Designing an antibody Fv against COX assembly mitochondrial protein

This site on COX assembly mitochondrial protein poses a mixed chemical problem. It is almost entirely helical, and its many acidic side chains lie among lysines, leucines and a tyrosine. A binder has to cover nonpolar surface while accommodating charges that would otherwise be surrounded by water.

Target sequence: MESVCSTAEEPKLRHVEKDILIPKIMKDKAKELCSEQVKDFTKCCKDTGFLMVIKCQKENKLLKECLTGYYSDPAFYEECKAEYLKTREEHRAAQGVPHQEHSTSS

Starting Fv: VH: QVQLQESGPGLVKPSQTLSLTCTVSGYKDVDNIAMNWIRQHPGKGLEWIGYIVSDETPVYNPSLKSRVTISRDTSKNQFSLKLSSVTAADTAVYYCARLLFHEAYWGQGTLVTVSS VL: DVVMTQSPLSLPVTLGQPASISCRSSQSFQDSNGQSLVEWFQQRPGQSPRLLIYGASRRASGVPDRFSGSGSGTDFTLKISRVEAEDVGVYYCYQRLTLPRTFGQGTKLEIK

Numbering is sequential along each chain and follows no antibody scheme. All structures and outcomes here are computed predictions about the interface, with nothing measured.

In the starting model, the first two heavy-chain CDR loops lie along target Ala75 to Lys86, and CDR-H3 sits around target Tyr70. The light chain covers target Lys61 to Asp73. Each mutant is made from the best design so far, initially this Fv, and compared with it.

The first mutant changes heavy-chain Ser54 to Asp and Thr57 to Ser, both in CDR-H2. Ser54 only grazes target Ala82, and Thr57 has no lasting contact. Relative to the starting design, the pair is predicted to make the Fv a much poorer binder. No reliable pose emerges. An added carboxylate near the target's glutamates may be repelled, though neither substitution is tested alone.

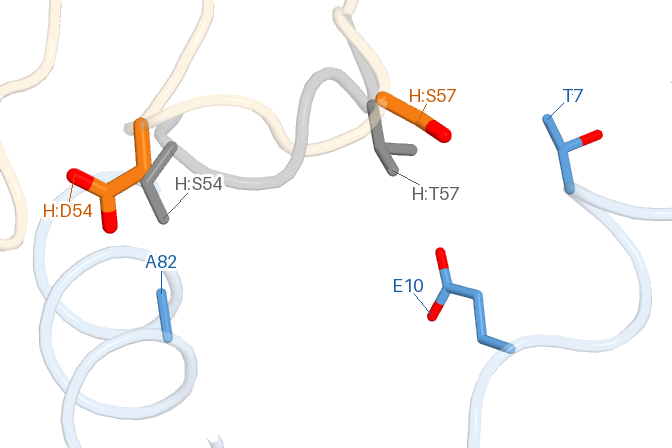
Heavy-chain Ser54 to Asp and Thr57 to Ser, with old side chains gray, new ones orange, and target Thr7, Glu10 and Ala82 blue. Here and below, any dashes link polar atoms that lie close in one sampled model; the text goes by what most predictions agree on, which may be fewer bonds.

Next, heavy-chain Asn32 to Asp in CDR-H1 comes with heavy-chain Glu103 to Asp in CDR-H3. Asn32 rests against target Ala82 and Glu83, while Glu103 brushes target Leu33. With these substitutions, the complex is expected to form far less readily. Its geometry is uncertain, but placing an acid beside target Glu83 is one plausible cost.

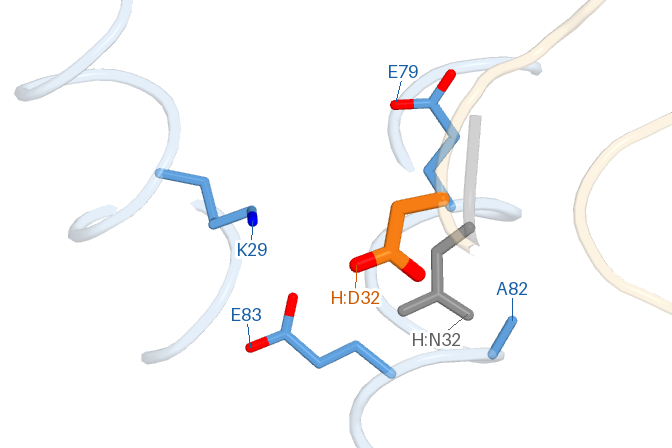
Heavy-chain Asn32 to Asp, with target Lys29, Glu79, Ala82 and Glu83.

Heavy-chain Ala34 to Pro in CDR-H1 is paired with light-chain Arg58 to Lys in CDR-L2. Ala34 touches target Glu79 and hydrogen-bonds to it through the backbone. Arg58 lies against target Leu62 and forms a salt bridge with Glu65, close to the like charge of Lys61. The predicted effect is much weaker binding, and the model cannot place the Fv with confidence. Proline has no backbone NH to donate, which could cost the bond to Glu79, although the lysine may also contribute.

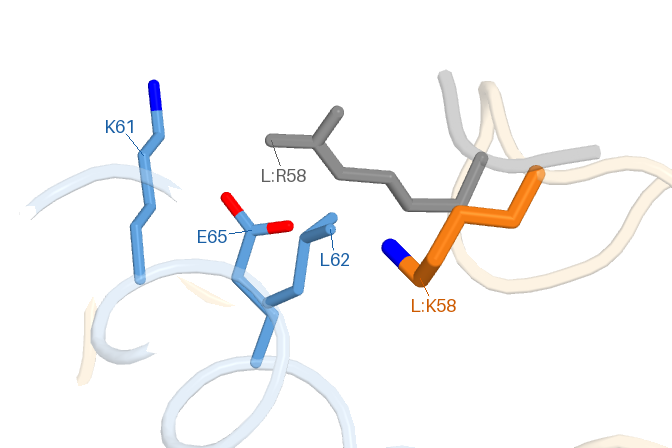
Light-chain Arg58 to Lys, with target Lys61, Leu62 and Glu65.

Heavy-chain Phe101 to Pro is a single substitution in CDR-H3, where the ring covers target Cys66, Gly69 and Tyr70. Compared with the best design so far, this mutant is a poorer predicted binder. It has no dependable pose. Glycine leaves room on a helix face that a broad ring can fill, and proline probably gives up that packing while constraining the loop.

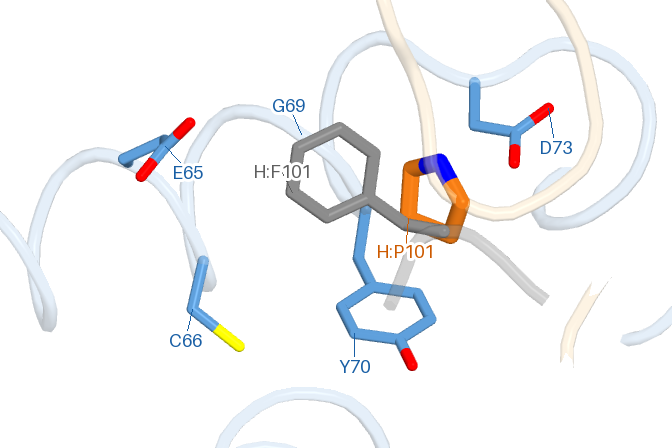
Heavy-chain Phe101 to Pro, with target Cys66, Gly69, Tyr70 and their neighbours.

Light-chain Arg58 to Asn and Arg96 to Glu replace two salt-bridging residues. Arg58 pairs with target Glu65, and Arg96, in CDR-L3, with target Asp73. After these substitutions, the modelled complex forms far less readily. The new contacts are unresolved. Reversing the charge opposite Asp73 is a reasonable suspect, but its share cannot be separated.

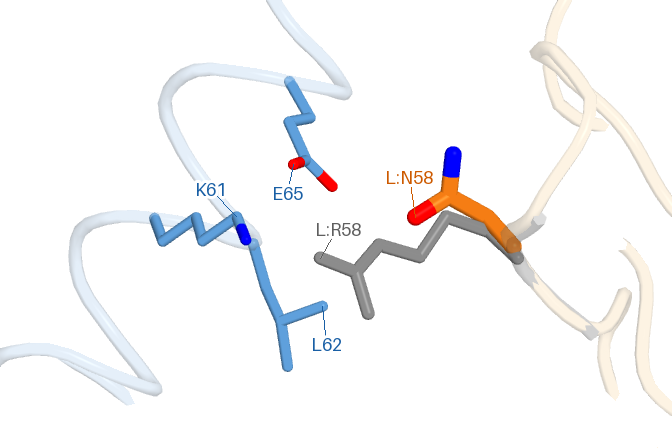
Light-chain Arg58 to Asn, with target Lys61, Leu62 and Glu65.

Heavy-chain Asn32 to Ser and Phe101 to Leu shrink two side chains, the first against target Ala82 and Glu83, the second over the patch around target Gly69. The expected effect is that binding gets much weaker. No convincing pose is found, so lost packing at either position remains an inference.

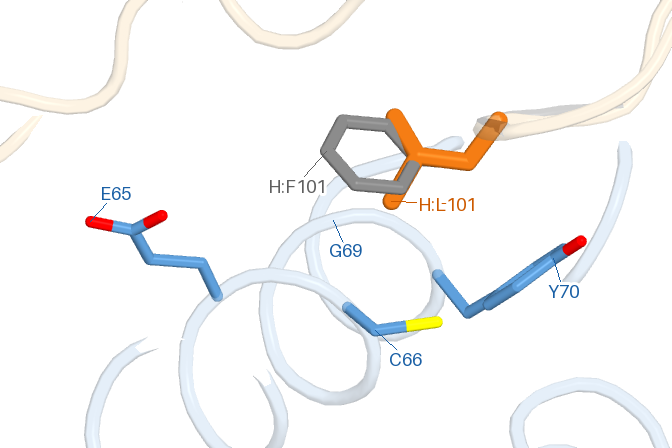
Heavy-chain Phe101 to Leu, with target Glu65, Cys66, Gly69 and Tyr70.

In CDR-H2, heavy-chain Tyr51 to Phe accompanies Val53 to Tyr. Tyr51 contacts target Ala75, and Val53 sits against target Glu78 and Glu79. Against the best design so far, the pair makes the Fv a far poorer binder in the prediction. Its placement is unresolved. A tyrosine ring may be too bulky for the valine's space, though the hydroxyl removed from position 51 could matter too.

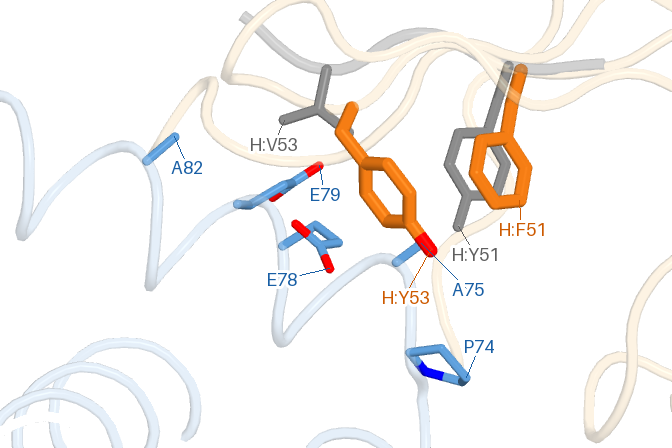
Heavy-chain Tyr51 to Phe and Val53 to Tyr, with target Pro74, Ala75, Glu78, Glu79 and Ala82.

Heavy-chain Ser54 to Leu is combined with light-chain Arg58 to Lys. The serine skims target Ala82, and the arginine meets target Leu62 and Glu65. With both changes, the complex is predicted to form much less readily. There is no trustworthy pose to explain why. Lys58 has now appeared in two large losses, but each time beside another substitution that could be responsible.

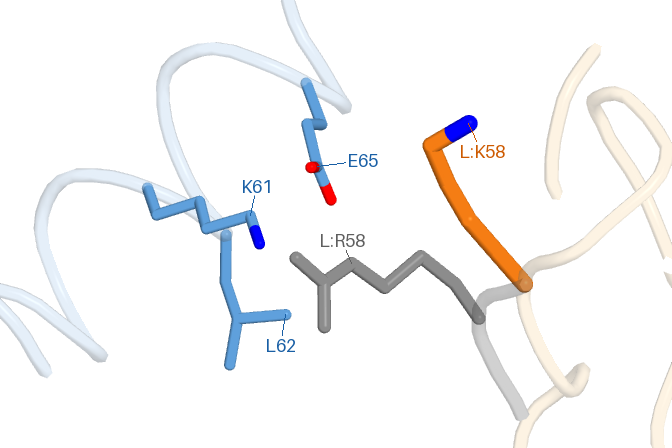
Light-chain Arg58 to Lys, shown with target Lys61, Leu62 and Glu65.

Heavy-chain Thr57 to Asn is combined with heavy-chain His102 to Asn. Thr57 has no regular partner, while His102, in CDR-H3, contacts target Leu33, Cys66 and Tyr70 and hydrogen-bonds to Tyr70 and the Leu33 backbone. The predicted effect is stronger binding, and both substitutions are carried forward. Asn57 makes no lasting contact, and Asn102 keeps the bond and packing with Tyr70. Elsewhere, light-chain Asp31 gains a hydrogen bond to target Ser72, and light-chain Gln35 stops packing against target Glu65. A compact polar residue may fit more easily beside Tyr70, but the gain belongs to the pair.

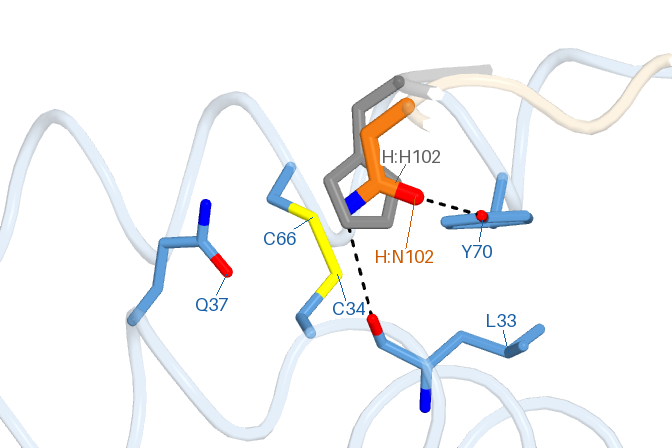
Heavy-chain His102 to Asn, with target Leu33, Cys34, Gln37, Cys66 and Tyr70.

The next mutant takes heavy-chain Asp55 to His and Asn102 to Trp. Asp55, in CDR-H2, has no consistent contact, and Asn102 engages target Tyr70. Relative to the best design so far, the Fv becomes a much poorer predicted binder. It adopts a different pose, with Trp102 against target Lys29, Phe76, Glu79 and Cys80, and His55 just reaching target Glu10. The indole may be too large for the original site, although His55 could share in the effect.

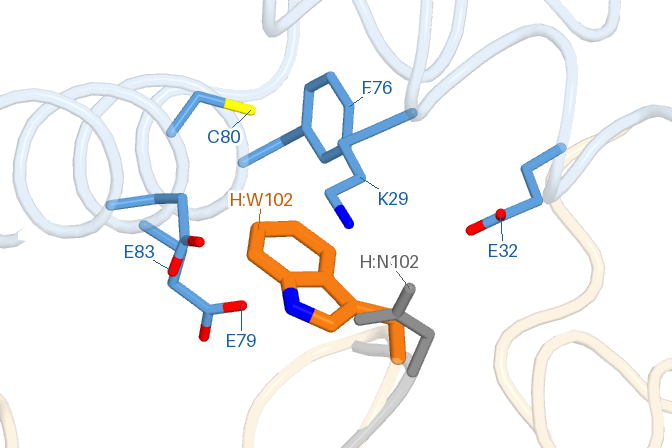
Heavy-chain Asn102 to Trp, with target Lys29, Phe76, Glu79, Cys80 and their neighbours.

Light-chain Asp31 to Asn, in CDR-L1, comes with light-chain Arg58 to Tyr. Asp31 hydrogen-bonds to target Ser72, and Arg58 bridges to target Glu65 near Lys61. Upon these substitutions, the modelled complex forms about as readily, and neither is kept. Asn31 preserves the Ser72 bond, Tyr58 lies against target Leu62 and Glu65, and light-chain Gln35 gains a hydrogen bond to Glu65. The salt bridge thus seems replaceable here, perhaps offset by ring packing, the new bond and relief of repulsion from Lys61.

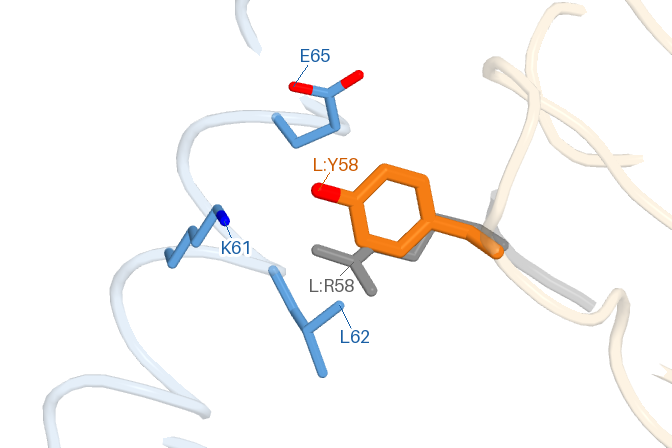
Light-chain Arg58 to Tyr, with target Lys61, Leu62 and Glu65.

Heavy-chain Glu103 to Arg reverses the charge of a CDR-H3 residue that scarcely reaches target Leu33. The computed effect is that binding gets stronger, and this mutant becomes the best design so far. Arg103 packs against Leu33 and hydrogen-bonds to its backbone. Arginine can donate to a backbone carbonyl, which glutamate and aspartate ordinarily cannot, and its positive charge probably also suits this acidic surface.

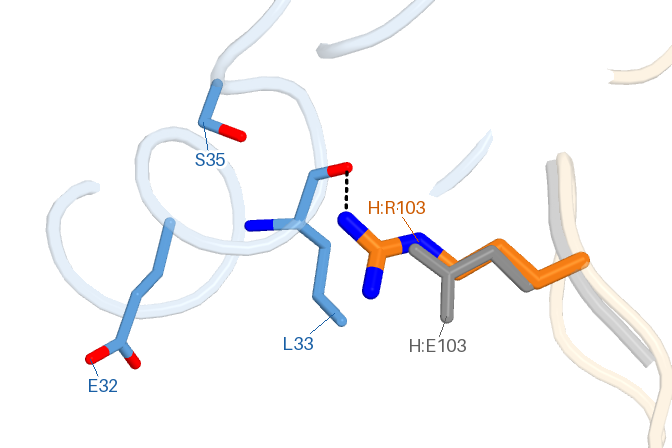
Heavy-chain Glu103 to Arg, with target Glu32, Leu33 and Ser35.

Heavy-chain Val53 to Ile is paired with light-chain Gln35 to Val in CDR-L1. Val53 touches target Glu78 and Glu79, while Gln35 bonds to the backbone of target Glu65 and contacts Thr68 and Gly69. Compared with the best design so far, the Fv is predicted to be a better binder, and both substitutions are kept. Ile53 meets the same two glutamates, and Val35 rests on Glu65 and Thr68 without the hydrogen bond. Closer nonpolar packing at either position could explain the gain.

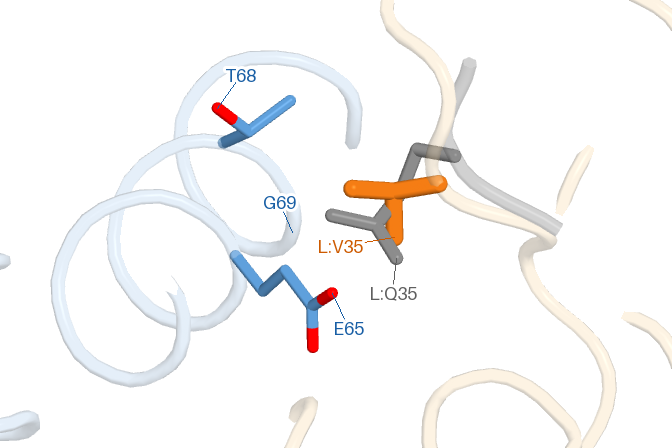
Light-chain Gln35 to Val, with target Glu65, Thr68 and Gly69.

Light-chain Leu37 to Met in CDR-L1 accompanies light-chain Leu99 to Ser in CDR-L3. Leu37 leans on target Ser72, and Leu99 has no persistent contact. With these changes, the complex is expected to form about as readily, so neither is retained. Met37 reaches target Gly69, Ser72 and Asp73, while Ser99 still lacks a partner. The wider contact brings no evident net benefit, possibly because a flexible methionine is costly to hold in place.

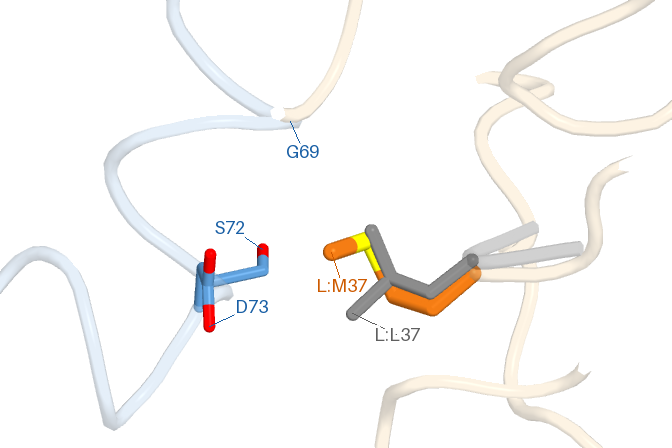
Light-chain Leu37 to Met, with target Gly69, Ser72 and Asp73.

Light-chain Asp31 to Ser changes a residue that, in the best design so far, no longer holds a steady contact with the target. The expected effect is much weaker binding, and the substitution is dropped. Ser31 has no stable partner either, but the pose shifts, and packing is lost between light-chain Asn33 and target Thr68 and between light-chain Val35 and target Glu65. Direct contacts at position 31 do not explain this. Since Asn was tolerated earlier, a side chain shaped like Asp or Asn may support the CDR-L1 conformation.

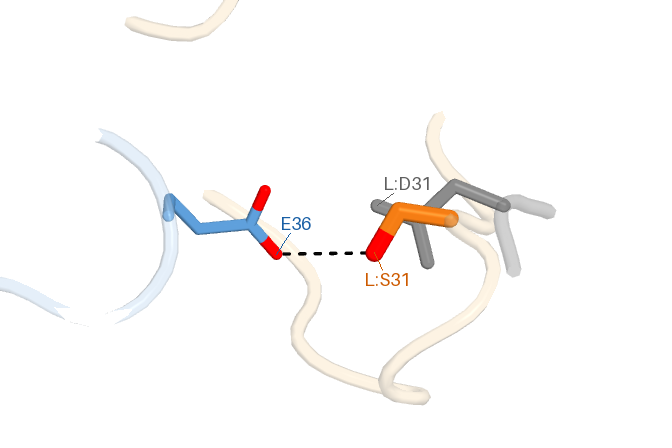
Light-chain Asp31 to Ser, with target Glu36.

The best design overall carries heavy-chain Val53 to Ile, Thr57 to Asn, His102 to Asn and Glu103 to Arg, plus light-chain Gln35 to Val. It is predicted to bind far better than the starting Fv, with moderate confidence in the modelled interface.

Final Fv: VH: QVQLQESGPGLVKPSQTLSLTCTVSGYKDVDNIAMNWIRQHPGKGLEWIGYIISDENPVYNPSLKSRVTISRDTSKNQFSLKLSSVTAADTAVYYCARLLFNRAYWGQGTLVTVSS VL: DVVMTQSPLSLPVTLGQPASISCRSSQSFQDSNGVSLVEWFQQRPGQSPRLLIYGASRRASGVPDRFSGSGSGTDFTLKISRVEAEDVGVYYCYQRLTLPRTFGQGTKLEIK

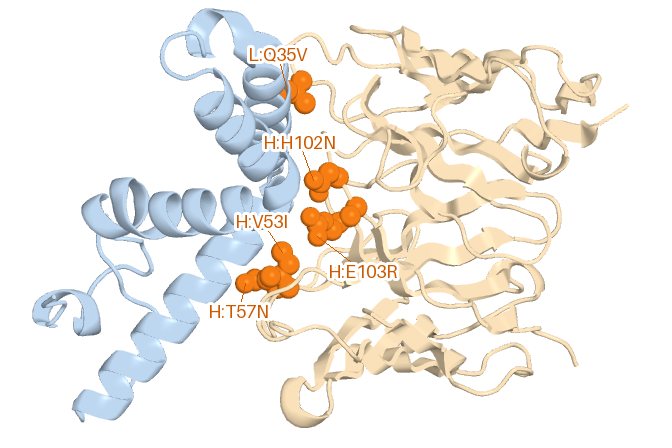
The final complex, with the target pale blue, the Fv pale orange and side chains that differ from the start as orange spheres.

The predictions favor a binder that covers the target's Cys66, Gly69 and Tyr70 patch with nonpolar side chains, here heavy-chain Leu100 and Phe101. Beside them, they favor a compact polar residue at heavy-chain 102 and a long, positive donor at 103. In the final model both bond to the backbone of target Leu33, and Asn102 also bonds to Tyr70. Complementary charges surround this centre: heavy-chain Arg98 meets target Glu79, light-chain Arg96 and Arg101 meet target Asp73, and heavy-chain Asp31 meets target Lys86. Modest branched side chains at heavy-chain 53 and light-chain 35 are favored as a pair, and light-chain 58 appears to accept Arg or Tyr.

The clearest things to avoid are Pro at heavy-chain 101 and Ser at light-chain 31. With less certainty, because the evidence comes from paired substitutions, the predictions also disfavor new acids facing the target's carboxylates, Pro at heavy-chain 34, and bulky aromatics at heavy-chain 53 or 102.